Substitutions in an antibody Fv modelled against the toxin CcdB

The target is the toxin CcdB from Sphingomonadales, and the sequence used may represent a single domain of the protein. The site addressed by the antibody Fv combines a largely hydrophobic surface of strands and loops with several acidic residues on nearby helices.

Target sequence: MARFDYYAMPDGSGFWVDCQTELMEHYATRFVAPLVPSEDAPKPSATPLNPRFEIAGRDYELLTQFAGTIPVSELGRPVGTLESQRYAIINALDFLISGV

Starting Fv: VH: QVQLVQSGAEVKKPGASVKVSCKASGYSFTGYAMHWVRQAPGQGLEWMGEIFPAMDLTNYNEKFNTRVTMTRDTSTSTVYMELSSLRSEDTAVYYCVLLILGETGELKSYWGQGTTVTVSS VL: DIQLTQSPSFLSASVGDRVTITCSASTSISKLEWYQQKPGKAPKLLIYTVSNLASGVPSRFSGSGSGTEFTLTISSLQPEDFATYYCHQHIFLGATFGQGTKLEIK

In silico complex, binder last:
């Protein structure tokens, strides 16, 4: 598992995005944020809090305000990665924490 | 084999509270949201809310938001739904419900046996 | 909050009829389920993700639609199909049922 990998949610409602640093990869939990189809996202959305990403031709929105921890055993195999978009995710987390 | 076993029927007076349990087995309890759905006699299905056990994350239907509380006990793989300030229109069968998307993309739904709550004077 | 409105609320039909039930969402949604419920029983999933038949569901059932408008069709009604039908959707932190459509024998 690597930072910014994403995993299917068990009920098919979206993905979990791994936001936790590689320095803490041995922990039993990962800090994740939900990534959902943009049409399913709560309104209103806020930039930079809720960045959007295209996955397989479909728009998704990161719900940074619902980030939390989940046991590693619940994540399964990664479906893909958002590493190339890491700065949008980092900016969203920074905005949540500090407002800037 | 997924199983959802609910607590037994309850008779309550108006103004009281009821707490229904749902004990889950046969899957990884903390990784799946558990939903609560009720059905009054002769009426339709009504979604009450959900809890995601890993994060203790809840979302309630606005209709019940001030009266419902959902909790979980991960050590016993059990979720609870508590409804306060009961009225006669809260008389219903209450179900816990689980949705699982399989590896092939097939969605499955699992329903507890239901708990009848009767609110009468 | 997403609302689902079914039409019609009641439907009287004969065995062999083609029956169509519609579900309108208050906003565009990505997935929709259909459930069948017989008296005294928990609902049974018929259709998931708009158009996929659940295991063991007869091929006379079909689902279609996109955006805000969805349909459940029974191509040739059988005696065991007299029941109440619900549309349903679920998203991350949210779910909704339609008010139901009761299908009665004429």
């Amino acid at each position: 598992m690597a930072r910014f990998d994403y995993y299917a949610m068990p009920d098919g409602s979206g993905f979990w995005v791994d936001c936790q640093t590689e320095l803490m990869e041995h922990y039993a939990t990962r800090f994740v944020a939900p990534l959902v189809p943009s049409e399913d996202a709560p309104k209103p959305s806020a930039t930079p809090l809720n960045p959007r990403f295209e996955i397989a031709g479909r728009d998704y929105e990161l719900l940074t305000q619902f980030a939390g921890t989940i046991p590693v055993s619940e994540l399964g195999r990664p479906v893909g990665t958002l590493e190339s978009q890491r700065y949008a995710i980092i900016n969203a987390l920074d905005f949540l924490i500090s407002g800037v | 084999q997924v199983q959802l076993v609910q607590s037994g029927a309850e008779v309550k007076k108006p103004g009281a509270s009821v707490k229904v349990s749902c004990k889950a087995s046969g899957y990884s309890f903390t990784g799946y949201a558990m939903h609560w759905v009720r059905q009054a006699p002769g009426q339709g299905l009504e979604w009450m809310g959900e809890i995601f056990p890993a994060m203790d994350l809840t979302n309630y239907n606005e209709k019940f938001n001030t009266r419902v509380t959902m909790t979980r006990d991960t050590s016993t793989s059990t979720v609870y739904m508590e409804l306060s300030s009961l009225r006669s229109e809260d008389t219903a069968v209450y179900y816990c419900v689980l949705l699982i998307l399989g590896e092939t993309g097939e969605l499955k739904s699992y329903w507890g046996q239901g708990t009848t709550v009767t609110v009468s004077s | 909050d997403i609302q689902l409105t079914q039409s019609p609320s009641f439907l009287s039909a004969s065995v062999g009829d083609r029956v169509t039930i519609t579900c309108s969402a208050s906003t565009s949604i990505s997935k929709l389920e259909w459930y069948q419920q017989k008296p005294g029983k928990a609902p049974k999933l018929l259709i998931y993700t708009v158009s996929n038949l659940a295991s063991g569901v007869p091929s006379r059932f079909s689902g279609s639609g996109s955006g805000t408008e969805f349909t459940l069709t029974i191509s040739s009604l059988q005696p065991e199909d007299f029941a109440t039908y619900y549309c349903h959707q679920h998203i991350f932190l949210g779910a909704t049922f339609g008010q139901g459509t009761k299908l009665e024998i004429k």

All structures and outcomes described here are computed, with effects on binding inferred from models of the complex rather than measured. Binder residues are labelled heavy or light, and numbering runs sequentially along each chain shown, not by an antibody scheme.

In the starting model, light Phe92 of CDR-L3 lies against target Met9, Trp16, Pro34, Val36, Leu63 and Phe66. In CDR-H2, heavy Phe52, Met55 and Leu57 cover the adjoining surface around target Trp16, Phe66 and Ile70. Heavy Leu101, light His90 and light Lys31 hydrogen-bond to the backbone of the target loop from Pro10 to Gly12. Heavy Ser28 and Thr30 hydrogen-bond to target Glu74, and light Ser30 does so to target Asp40 and Arg58. This design is the first running best.

1. For light p.Lys31Arg, predicted binding is essentially unchanged relative to the running best. In CDR-L1, the lysine donates a hydrogen bond to the backbone of target Gly12. The arginine instead rests against target Ser13 and forms a salt bridge with target Asp40. One polar interaction is thus exchanged for another, and the two are plausibly of similar worth. The substitution is not carried forward.

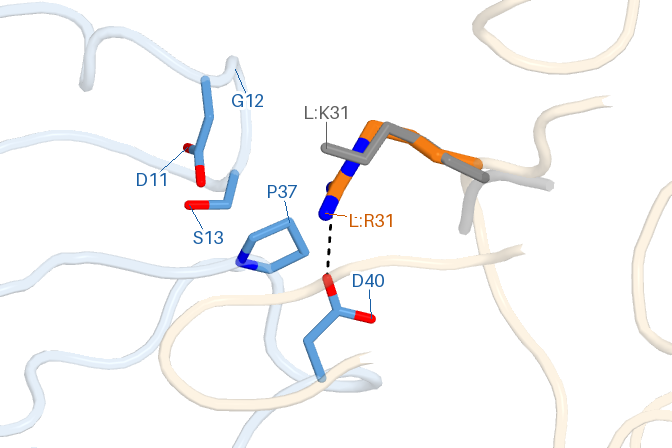
Light p.Lys31Arg near target Gly12, Ser13 and Asp40, with the old side chain in gray, the new one in orange and target residues in blue. The close-ups each come from a single predicted structure, whose polar contacts are dashed; the text follows the consensus of the predictions, so the two can differ.

2. Applied together, light p.Ile91Leu and light p.Leu93Ile are predicted to be highly detrimental to binding. These CDR-L3 positions flank light Phe92, and in the running best light Ile91 touches target Asp40 while light Leu93 touches target Phe66. The candidate cannot be placed reliably on the target, so its contacts are unknown. Both substitutions preserve size and hydrophobicity but move the branch point of the side chain, which may disturb the shape of the loop. Their effects cannot be separated, and neither is kept.

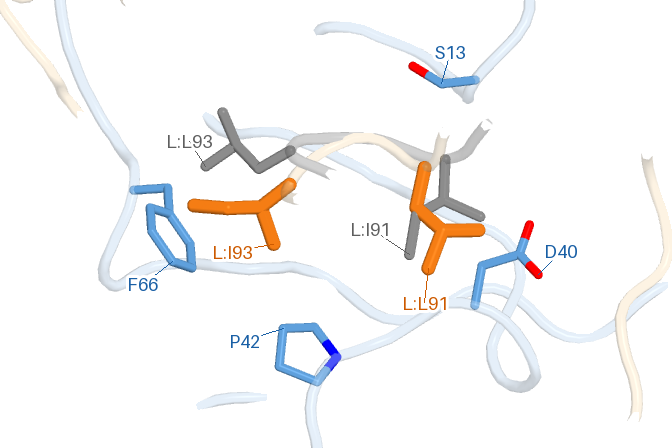
Light p.Ile91Leu and light p.Leu93Ile with target Ser13, Asp40, Pro42 and Phe66.

3. Heavy p.Phe52Asn combined with light p.Ser30Asn is expected to make the Fv bind much worse. Beforehand, heavy Phe52 in CDR-H2 lies against target Trp16 and Ile70, while light Ser30 in CDR-L1 touches target Glu39 and hydrogen-bonds to target Asp40 and Arg58. Modelling gives no dependable arrangement for the new complex. A polar amide may suit the hydrophobic surface poorly, or the bulkier replacement for serine may upset its hydrogen bonds, but this candidate does not distinguish the two. The starting design remains the running best.

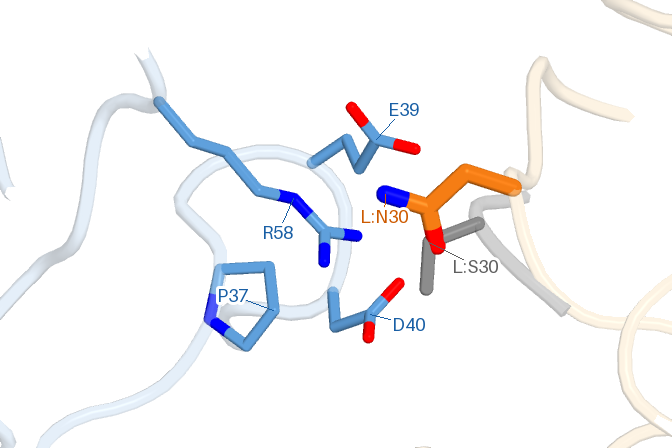
Light p.Ser30Asn, superimposed on the pose of the earlier design, with target Pro37, Glu39, Asp40 and Arg58.

4. The computed affinity conferred by heavy p.Leu101Ile roughly equals that of the running best. This CDR-H3 residue makes a backbone-to-backbone hydrogen bond with target Pro10 and rests on target Asp11 and Gly12. Isoleucine preserves these interactions and adds packing against target Pro10. The hydrogen bond belongs to the main chain, which probably explains why a similar side chain is tolerated. Leucine is retained.

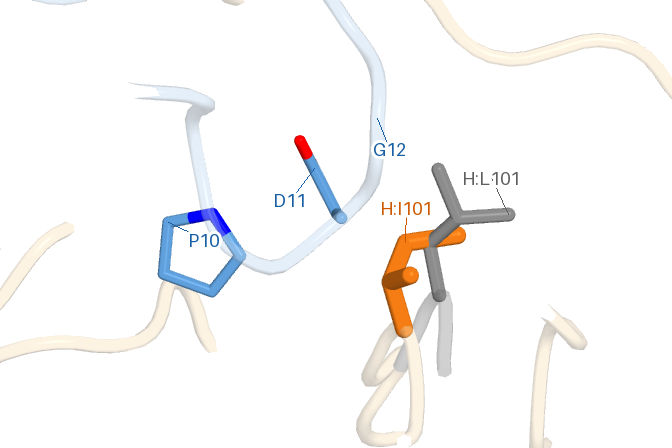
Heavy p.Leu101Ile beside target Pro10, Asp11 and Gly12.

5. Checked in silico, heavy p.Tyr32Arg together with heavy p.Leu57Phe appears to yield a poorer binder. Each position keeps its partner, with heavy Arg32 in CDR-H1 against target Pro10 and heavy Phe57 in CDR-H2 against target Phe66. Nearby, heavy Phe52 leaves target Trp16 and Ile70, heavy Met55 reaches target Ile70, and heavy Ser28 and Thr30 make further contact with target Glu74. These mixed gains and losses do not clearly explain the result or implicate either substitution alone. Both are discarded.

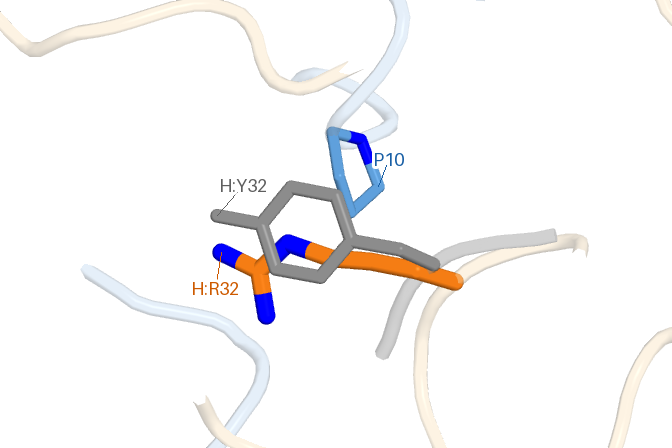
Heavy p.Tyr32Arg beside target Pro10.

6. With heavy p.Phe52Tyr, modelled binding is about the same as for the running best. The CDR-H2 phenylalanine contacts target Trp16 and Ile70, whereas tyrosine keeps only the contact with Trp16. The added hydroxyl finds no hydrogen-bonding partner on the target, and losing the contact with target Ile70 seems to cost little. The running best is unaltered.

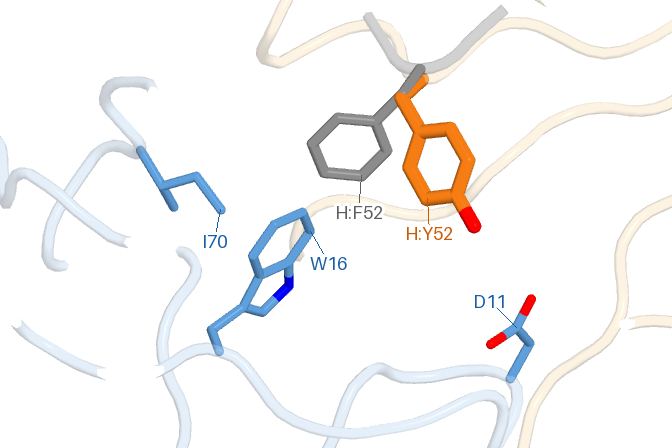
Heavy p.Phe52Tyr with target Asp11, Trp16 and Ile70.

7. Applied to this binder, light p.Ile29Arg is predicted to be beneficial for binding. The CDR-L1 isoleucine has no persistent contact with the target. Arginine forms a salt bridge with target Asp40 and a hydrogen bond to the backbone of target Glu39. In addition, light Ser30 gains a hydrogen bond to target Glu39, and heavy Met55 gains contact with target Ile70. A long, positively charged side chain complements this acidic helix. Unlike the arginine of candidate 1, it gives up no target contact at its own position, which may explain the different outcome. This candidate becomes the running best.

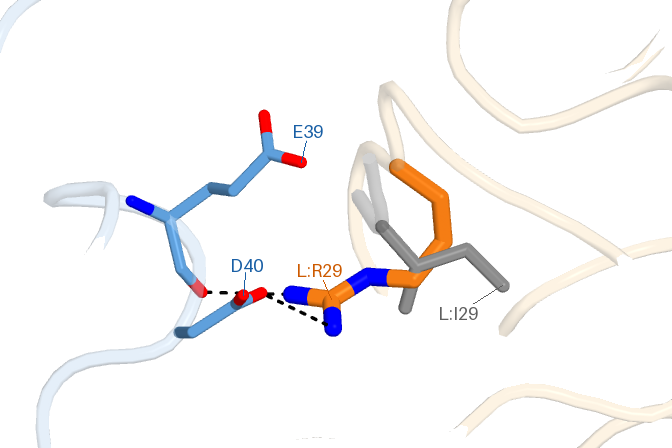
Light p.Ile29Arg with target Glu39 and Asp40.

8. Heavy p.Leu99Met is expected to make no appreciable difference to how the Fv binds. The CDR-H3 leucine only grazes target Pro10 and Asp11, and the same is true of methionine. Exchanging hydrophobic side chains of similar size at so marginal a contact probably leaves little to gain or lose. The substitution is not adopted.

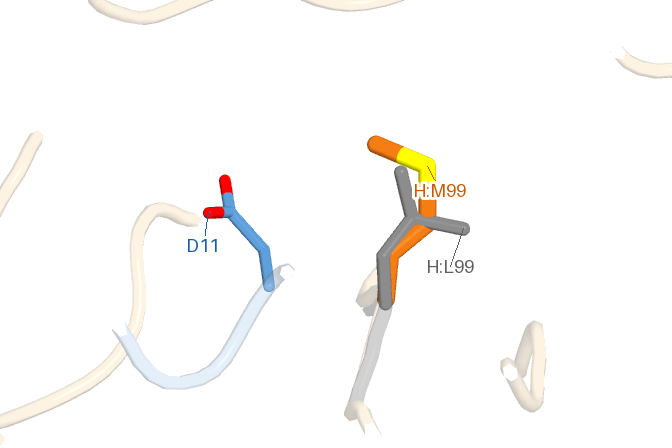
Heavy p.Leu99Met near target Asp11.

9. The predicted affinity conferred by heavy p.Ser28Leu with heavy p.Ala54Val trails that of the running best. In CDR-H1, leucine lacks the hydroxyl that serine offers to target Glu74, and it makes no lasting contact. In CDR-H2, alanine merely brushes target Thr69 and Pro71, whereas valine packs against target Ile70 and Pro71. Meanwhile, heavy Phe52 loses its contact with target Ile70. The missing hydrogen bond may outweigh the new packing, although neither substitution is examined alone. Neither is carried forward.

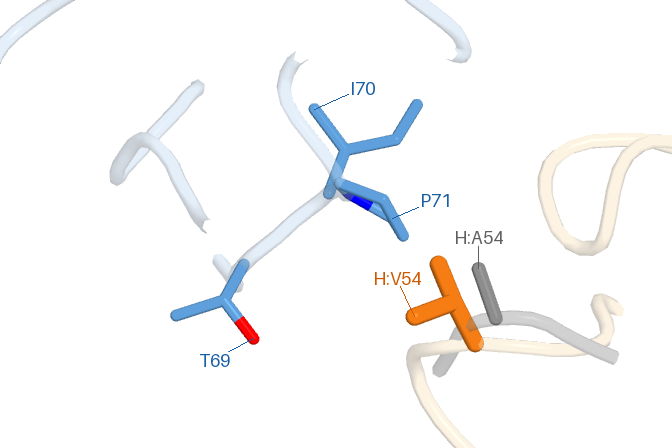
Heavy p.Ala54Val with target Thr69, Ile70 and Pro71.

10. Assessed in silico, heavy p.Tyr32Asn appears to yield a better binder. Both tyrosine and asparagine at this CDR-H1 position lie against target Pro10, so the contacts do not account for the gain. The result does suggest that an aromatic ring is unnecessary beside this proline and that a small, neutral polar side chain suits the position. The substitution joins light Arg29 in the running best.

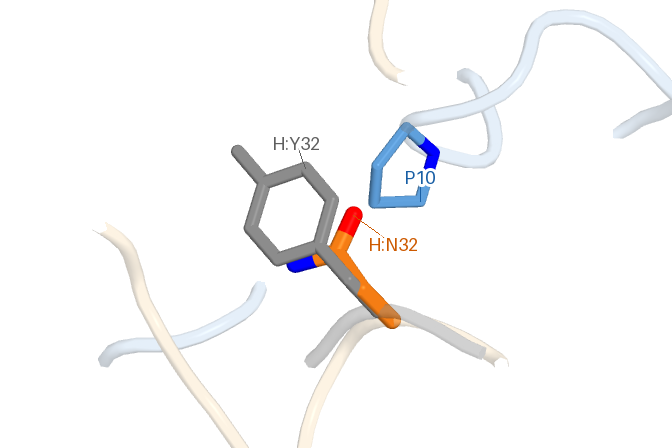
Heavy p.Tyr32Asn beside target Pro10.

11. For light p.Phe92Gly, predicted binding is greatly weakened relative to the running best. The CDR-L3 phenylalanine occupies the hydrophobic patch formed by target Met9, Trp16, Pro34, Val36, Leu63 and Phe66. With glycine, no trustworthy model of the complex emerges. Removing the ring probably takes away a central hydrophobic anchor, and glycine may also make the loop more flexible. Phenylalanine is retained.

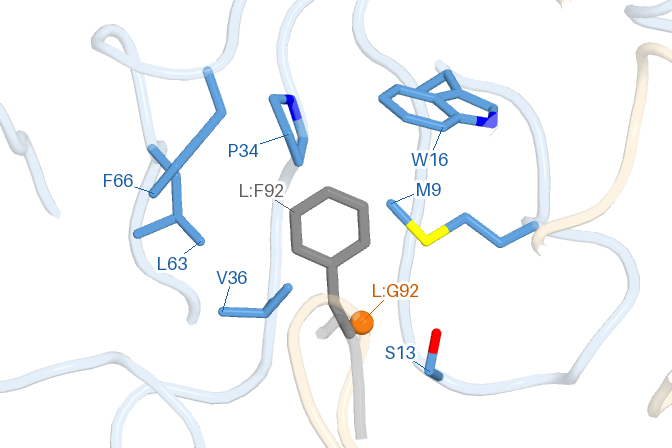
Light p.Phe92Gly among target Met9, Trp16, Pro34, Val36, Leu63 and Phe66.

12. Applied to the running best, light p.Arg29Asn is predicted to be detrimental to binding. The salt bridge from CDR-L1 to target Asp40 disappears, and the shorter, uncharged asparagine scarcely reaches that residue. Neighbouring light Ser30 also loses its backbone and side-chain hydrogen bonds to target Glu39. Together with candidate 7, this suggests that the position needs the reach and charge of arginine, and that polarity alone is insufficient. Light Arg29 stays.

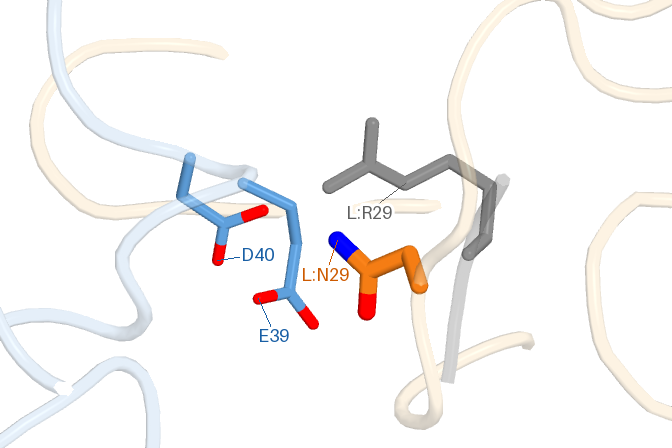
Light p.Arg29Asn with target Glu39 and Asp40.

13. Light p.Phe92Leu is expected to make the Fv bind far worse. Leucine in CDR-L3 still touches target Met9, Pro34 and Val36, but no longer reaches target Trp16, Leu63 or Phe66. Heavy Phe52 also loses contact with target Ile70. Read alongside the glycine variant, the result implies that hydrophobicity is not enough here. A broad, flat ring is probably needed to span the patch and meet its aromatic residues. The substitution is discarded.

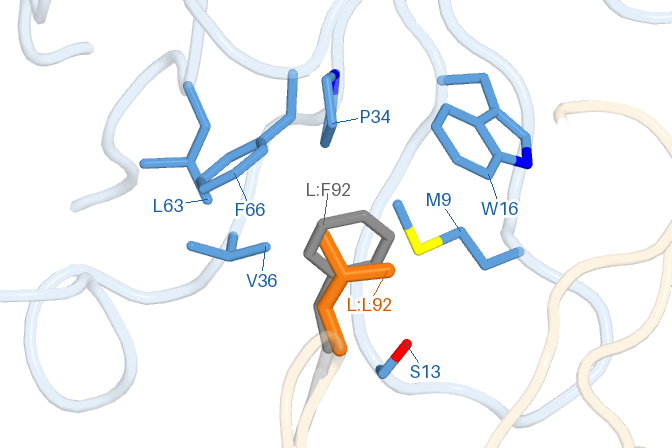
Light p.Phe92Leu among target Met9, Trp16, Pro34, Val36, Leu63 and Phe66.

14. The computed affinity conferred by heavy p.Ile100Arg with light p.Ile91Thr exceeds that of the running best. In CDR-H3, the arginine only skims target Pro10 and Asp11, as the isoleucine does, and forms no salt bridge. In CDR-L3, the threonine keeps the contact with target Asp40. Elsewhere, light Leu93 gains target Pro42, light Phe92 loses target Leu63, and heavy Phe52 leaves target Trp16 and Ile70. Threonine may be a better neighbour for a carboxylate, and added positive charge may suit the acidic site. The contacts do not settle the cause, however, and neither substitution can take the credit alone. Both enter the running best.

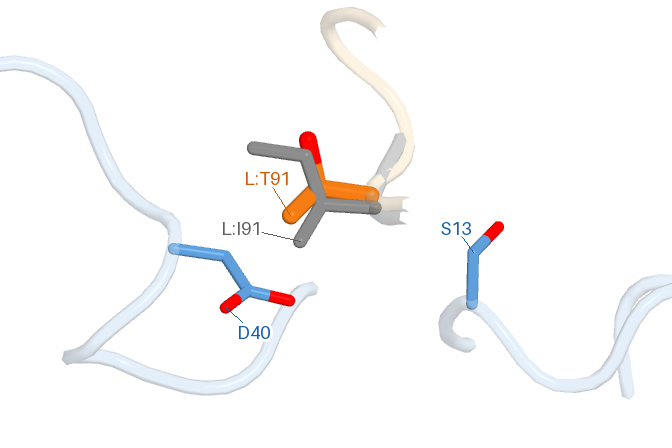
Light p.Ile91Thr with target Ser13 and Asp40.

15. Examined in silico, heavy p.Leu57Arg appears roughly neutral for binding. The CDR-H2 leucine rests against target Phe66, whereas arginine makes only glancing contact with it. At the same time, heavy Phe52 returns to target Trp16. The changes may offset one another, or this position may contribute little. Leucine is retained.

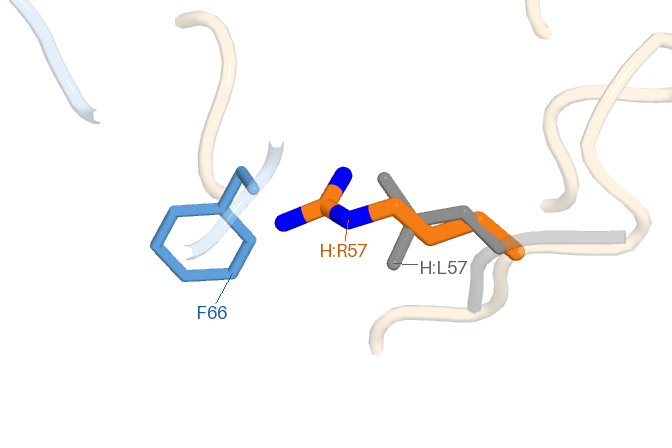
Heavy p.Leu57Arg beside target Phe66.

The best design overall is candidate 14, which carries light p.Ile29Arg, light p.Ile91Thr, heavy p.Tyr32Asn and heavy p.Ile100Arg. It is predicted to bind far better than the starting Fv, and its interface is modelled with confidence.

Final Fv: VH: QVQLVQSGAEVKKPGASVKVSCKASGYSFTGNAMHWVRQAPGQGLEWMGEIFPAMDLTNYNEKFNTRVTMTRDTSTSTVYMELSSLRSEDTAVYYCVLLRLGETGELKSYWGQGTTVTVSS VL: DIQLTQSPSFLSASVGDRVTITCSASTSRSKLEWYQQKPGKAPKLLIYTVSNLASGVPSRFSGSGSGTEFTLTISSLQPEDFATYYCHQHTFLGATFGQGTKLEIK

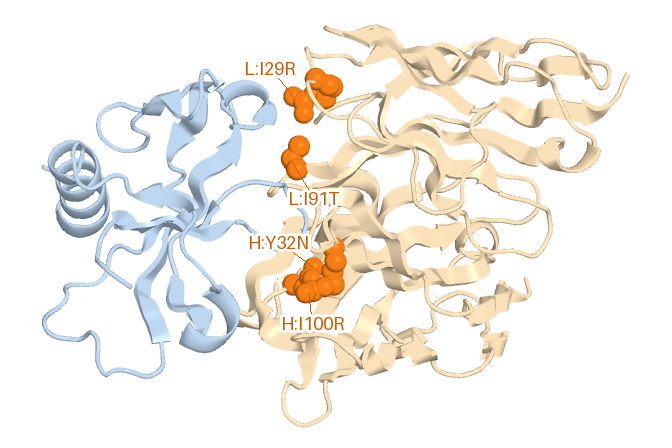
The whole final complex, with the target in pale blue, the binder in pale orange and the side chains that differ from the start as orange spheres.

The predictions favor a binder with an aromatic anchor supported by polar contacts. Light Phe92 supplies the anchor against target Met9, Trp16, Pro34, Val36 and Phe66, while heavy Met55 and light Leu93 extend the hydrophobic contact. At target Glu39 and Asp40, the preference is for a long, cationic side chain at light position 29, accompanied by hydrogen bonds from light Ser30. The best model also keeps the small hydroxyl residues heavy Ser28 and Thr30 at target Glu74, along with the hydrogen bonds from heavy Leu101, light His90 and light Lys31 to the backbone of target Pro10 to Gly12. Asparagine is favored over tyrosine at heavy position 32, whereas heavy Arg100 and light Thr91 are supported only as a pair.

The predictions argue most directly against a smaller, non-aromatic residue at light position 92 and a shorter, uncharged one at light position 29. They also disfavor the paired substitutions that exchange the branched residues flanking light Phe92, put asparagine at heavy 52 and light 30, put arginine and phenylalanine at heavy 32 and 57, or add hydrophobic bulk at heavy 28 and 54. The single substitutions examined at heavy positions 52, 57, 99 and 101 and at light position 31 are tolerated but bring no predicted gain.